# Side-chain swaps in a nanobody against a YlxR domain-containing protein

The target is a YlxR domain-containing protein from Mycobacteriales, or possibly one domain of it: MIQRKPSAMAHGRPDIPCGPVRTCVGCRKRELAVELLRVVAESTGNGNYAVIVDTARGLPGRGAWLHPVPQCVQQAIRRRAFTRALRITGSPDISAVVEHIGGLDVPGPPSNRTGSKEHEHTVKSR

The starting nanobody, numbered sequentially along its chain like the target, is: QVQLVESGGGLVQVGGSLRLSCVVSGSTSDILLMGWYRQAPGKRREMVADILFDGTTKYAGSVKGRFTISRDNAKKTSYLQMNNVKPEDTGVYYCRLISDFSYWGQGTQVTVSS

A model of the two together, with the target as the first chain:
């Protein structure tokens, strides 16, 4: 027996997504906050800033939100959206955001497999 | 399919210079970062230099002032200019890129002879 959900769900307008909603500063689309990366500004002295990743969402201060994908990072940089959303000036260091996107491939003992390494090709390292 | 091809490695005398190149081939349009890492025998792979798509650079302290990273976005190429090389610069140098994923090259050997 196929359980059909009634079309009555079309009556719930406007739909309120479950949980907080934020706007991605890259693509400008609204998204559940759980799907977005929160970042904050950190002063590095002399009027300079870094954009740091707030994984636990506990860092104080104004936050900006974005999809953790390269396209949204590039759009945010091109539009100076980090500067605008975080209420800072200049060209902030966004390297921490980029490393987070790449999954931070921390170097360890290399491995030898197609496209990636997790251990040495040779066994000399053991 | 993305491939990274390093070139320019080899033997160089202490105090000399060498230029490494990394060409990206295949379909990737959103390269956020190109970088260079190195690994000496028996050591962990370490970051040497990174360059973002907007030209922003970052260097390991051990190479700052001696090495320069650059990129040509049109050619999808990054360069590592190594000046005033030291024996501790010996190792296998790996090109890295970040786009939709992190990608690595196969490495090119740099050997600094005294």

All structures and binding outcomes described here are computed predictions rather than measurements.

## CDR1 and CDR3 against the target helices

The first candidate carries I98A in binder CDR3, where the isoleucine rests against target V98, E99 and G102. It scores below the starting design, which is retained. The pose shifts, and alanine only grazes target V98, suggesting that a methyl group is too small to fill this space.

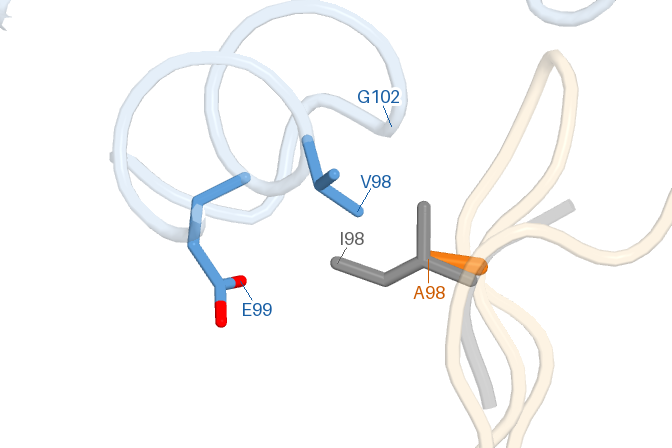
Binder swap I98A beside target V98, E99 and G102, with the old side chain gray, the new one orange and target residues blue. The close-ups each come from a single predicted structure, whose polar contacts are dashed; a bond that most other predictions lack is treated as absent in the text.

In CDR1, L32F replaces a leucine nestled among target P70, V73, Q74, V98 and I101. The result is a large predicted loss, and leucine stays. No reliable binding arrangement emerges; a rigid aromatic ring may fit poorly where leucine spans the target helices.

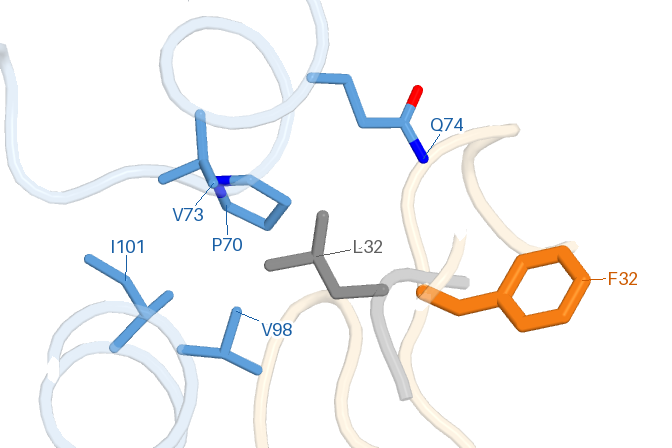
The L32F candidate laid onto the earlier pose, with target P70, V73, Q74, V98 and I101.

Nearby, D30N neutralizes an aspartate that lightly brushes target P70, Q71 and Q74. Computed binding is essentially unchanged, and the swap is not adopted. Asparagine settles closer to target P70 and Q74 in a shifted pose, so neither the charge nor the closer fit seems to matter much.

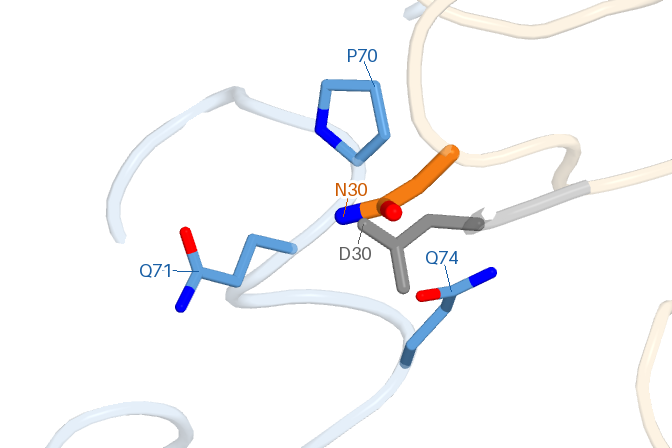
Binder swap D30N near target P70, Q71 and Q74.

I98R puts arginine in place of the CDR3 isoleucine that covers target V98, E99 and G102. The modelled interface deteriorates sharply, and the swap is dropped. The binder cannot be placed with confidence, despite the negative charge available on target E99. Together with the alanine result, this suggests a need for moderate, nonpolar bulk.

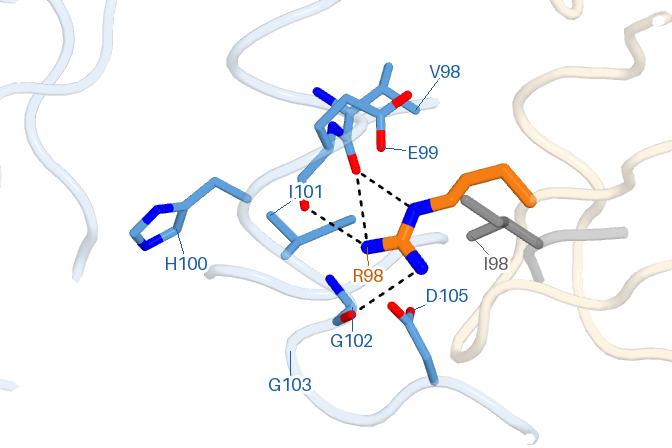
Binder swap I98R with target V98 through G103 and D105.

D30S+I31R+R96S alters CDR1, where binder D30 skims target P70, Q71 and Q74 and binder I31 skims target Q74, and replaces the CDR3 arginine that forms a salt bridge with target E99. This candidate scores far below the starting design and is set aside. Its pose is uncertain. Losing the salt bridge is a plausible cause, although the swaps cannot be judged separately.

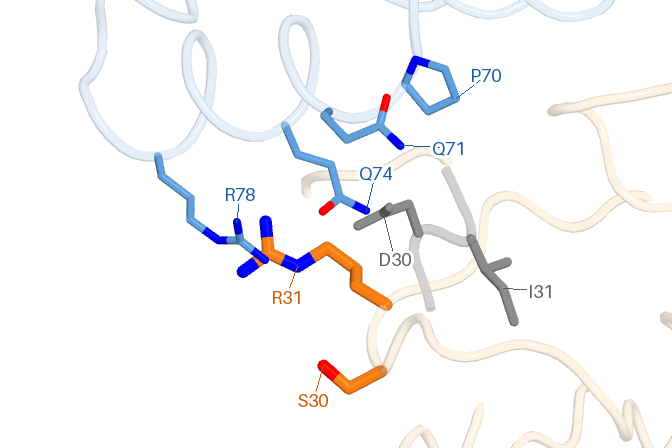
Binder swaps D30S+I31R laid onto the earlier pose, near target P70, Q71, Q74 and R78.

S99N enlarges a CDR3 serine in faint contact with target P70 and I101. Predicted binding holds level, and serine is retained. Asparagine makes the same faint contacts, while a shift in pose brings binder D100 against target P70 without evident benefit.

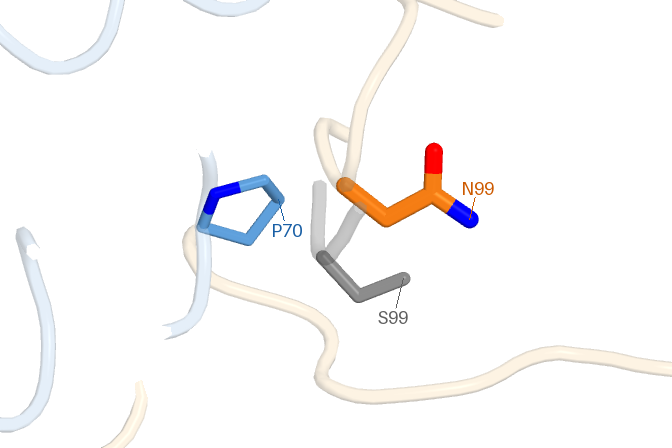
Binder swap S99N beside target P70.

## The surroundings of target V98 and E99

I31S+D50M+D100V spans all three CDRs. Binder I31 and D100 only graze target Q74 and P70, respectively, while binder D50 lies close to the like charge of target E99. Computed binding goes down steeply, and none of the swaps is kept. With no dependable pose, the cause is unclear; any relief of charge repulsion appears to be outweighed.

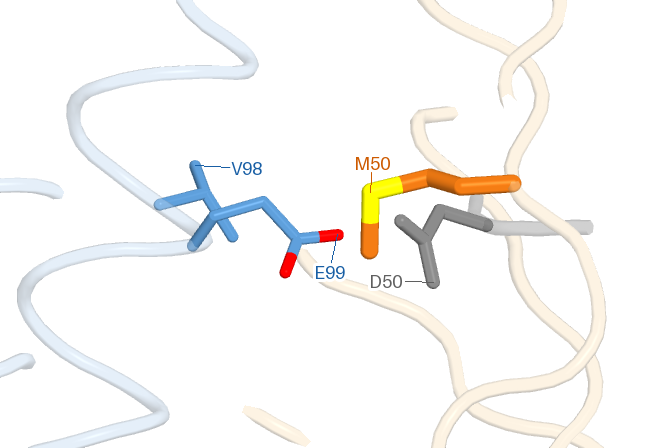
Binder swap D50M near target V98 and E99.

L33R introduces a positive charge at a CDR1 leucine that leans on target V98. The candidate is expected to be a much weaker binder and is discarded. It has no well-defined placement, perhaps because a charged group is costly to bury against valine.

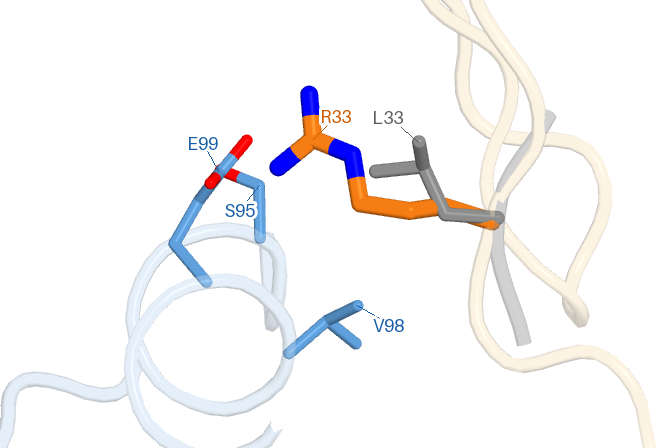
The L33R candidate laid onto the earlier pose, with target S95, V98 and E99.

R96D reverses the charge of the CDR3 residue paired with target E99. A large predicted loss follows, leaving the starting nanobody as the best design so far. No convincing complex forms in the model. Aspartate cannot preserve the salt bridge and may repel the glutamate, which points to a role for positive charge here.

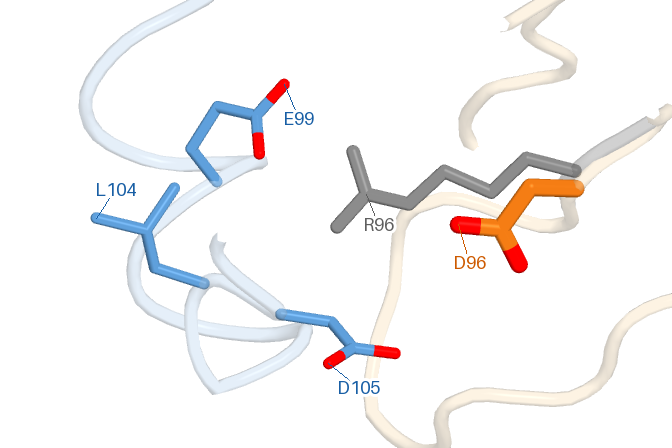
The R96D candidate laid onto the earlier pose, with target E99, L104 and D105.

## The flanks near target I77 and G102

In CDR2, D54T replaces an aspartate at the fringe of target I77. The modelled interface improves, making this the best design so far. Threonine itself has no persistent target contact, but the pose shifts: binder F53 gains packing against target V73 and I94, while binder S102 loses its hydrogen bond to the backbone of target G102. The benefit may therefore be indirect, arising from better seating of the neighbouring ring.

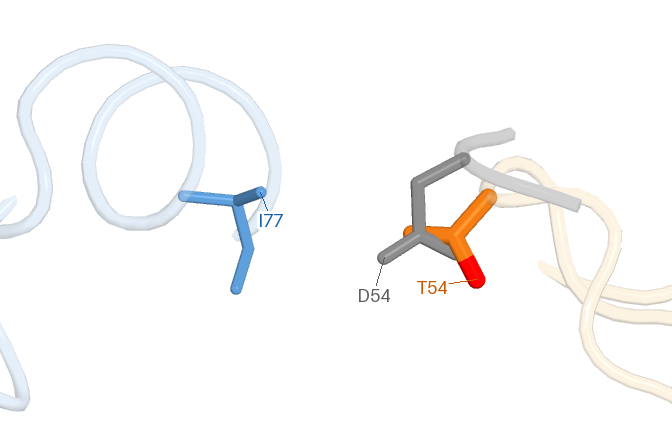
Binder swap D54T beside target I77.

On the D54T background, Y103W enlarges a CDR3 tyrosine that makes no lasting contact with the target. The candidate scores about level with its parent and is not taken forward. Tryptophan just reaches target N112, and the shifted pose takes binder F53 off target I94. The larger ring seems to offer little at this peripheral site.

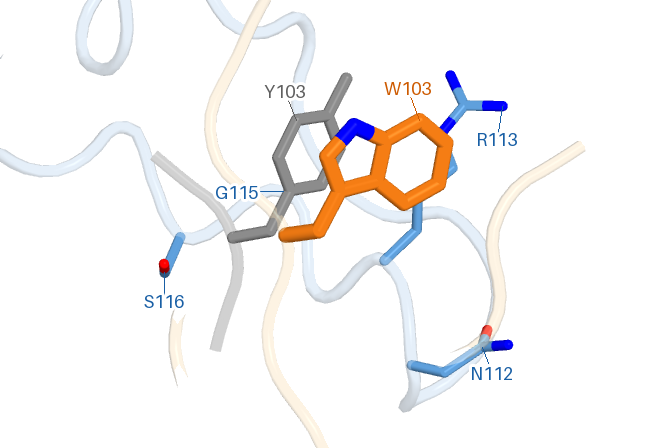
Binder swap Y103W with target N112, R113, G115 and S116.

D30I+S99T+D100P changes binder D30, which now lies against target Q74, along with binder S99 and D100; both of these brush target P70, and the serine also brushes target I101. The candidate scores far below the best design so far and is abandoned. Isoleucine keeps the contact with target Q74, threonine grazes target I101, and proline meets target P70. However, the pose moves, separating binder F53 from target V73 and I94, and binder I98 from target G102. These losses may explain the decline, though no single swap can be blamed.

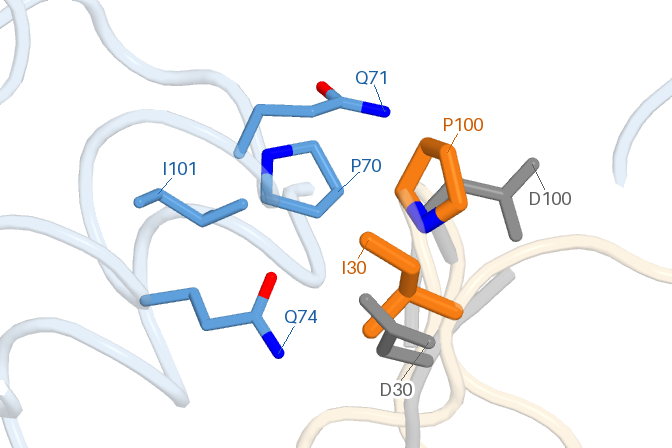
Binder swaps D30I+D100P with target P70, Q71, Q74 and I101.

S102T adds a methyl group to the CDR3 serine resting on target G102. Computed binding goes up, and the swap joins D54T. In the adjusted pose, threonine hydrogen-bonds to the backbone of target G102, recovering the interaction lost earlier. Its branched side chain may hold the hydroxyl in a more suitable orientation.

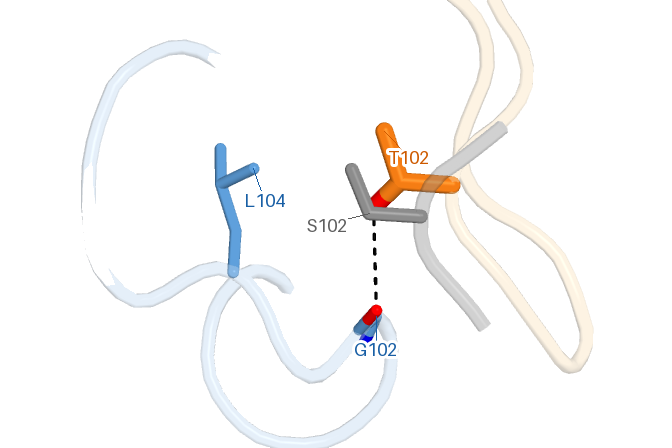
Binder swap S102T beside target G102 and L104.

## Loop backbones and the partners of target E99

D30G+K58R+F101G alters each CDR. Beforehand, binder D30 rests on target Q74, binder K58 forms a salt bridge with target D93 and a hydrogen bond with target S95, and binder F101 scarcely reaches target G102. The combination brings a predicted gain and is carried forward whole.

Binder R58 now pairs with target E99, while binder G30 skims target P70 and Q74 and binder G101 skims target I101 and G102. As the pose shifts, the backbone of binder I31 gains a hydrogen bond to target Q74, binder L52 trades target V98 for S95, and binder framework residue W104 leaves target G108. The new ion pair and the backbone freedom of glycine could both contribute, but their effects are not isolated.

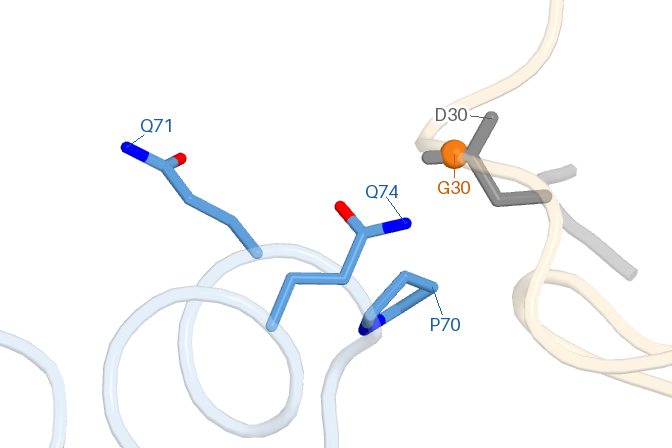
Binder swap D30G near target P70, Q71 and Q74.

G101P replaces the new CDR3 glycine, which sits in light contact with target I101 and G102. The modelled interface deteriorates greatly, so glycine remains. In the altered pose, proline finds no stable target contact, binder I98 leaves target E99, and the backbone hydrogen bond between binder T102 and target G102 disappears. Proline probably restricts the loop in a way that neither glycine nor phenylalanine does.

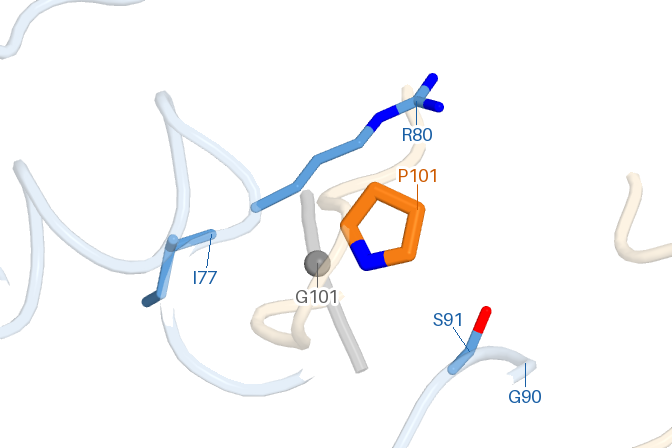
Binder swap G101P, with the old binder laid onto the new pose and target I77, R80, G90 and S91 drawn.

Within CDR3, R96Q+S99Y+Y103N replaces the arginine bridging to target E99, the serine brushing target P70 and I101, and a tyrosine without a steady partner. This candidate is expected to be a far weaker binder and is not kept. Its position on the target is unresolved. Loss of the salt bridge would fit the other results at binder position 96, although the accompanying swaps may add to the damage.

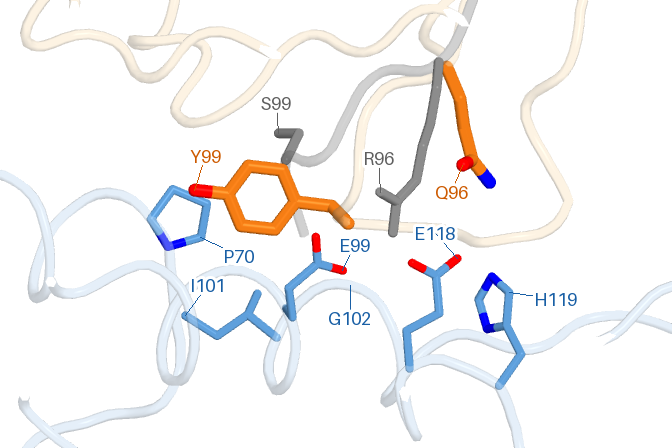
Binder swaps R96Q+S99Y laid onto the earlier pose, with target P70, E99, I101, G102, E118 and H119.

## The interface as a whole

The best design overall carries D30G+D54T+K58R+F101G+S102T and scores far above the start, with a confidently predicted interface. Its sequence is: QVQLVESGGGLVQVGGSLRLSCVVSGSTSGILLMGWYRQAPGKRREMVADILFTGTTRYAGSVKGRFTISRDNAKKTSYLQMNNVKPEDTGVYYCRLISDGTYWGQGTQVTVSS

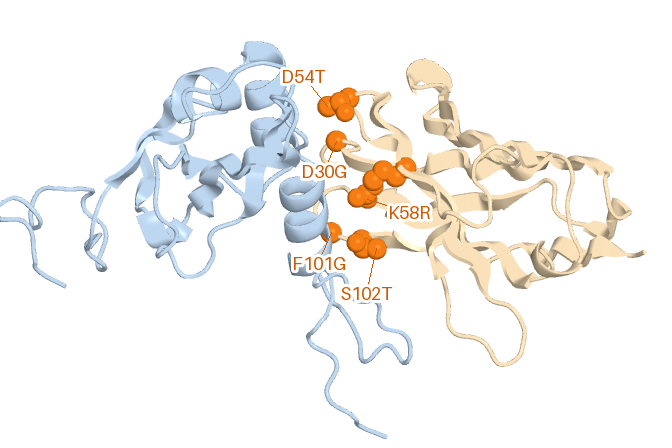
The whole final complex, with the target pale blue, the binder pale orange and side chains that differ from the start as orange spheres.

The predictions favor a closely fitted nonpolar centre. Binder L32 spans the target helices around V73 and V98, binder L33 and I98 meet target V98, and binder F53 lies against target V73, Q74, I77 and I94. Medium-sized aliphatic side chains appear to suit binder positions 32, 33 and 98.

Around that centre, the favored design offers target E99 arginines at binder positions 96 and 58, with firmer evidence for 96. Threonine is preferred at binder position 102, where it bonds to the backbone of target G102, and at binder position 54, where it ends up against target I77. Glycines at binder positions 30 and 101 are supported only in combination with K58R.

The predictions argue against an aromatic ring at binder position 32, arginine at 33 or 98, a very small residue at 98, loss of the positive charge at 96, and proline at 101.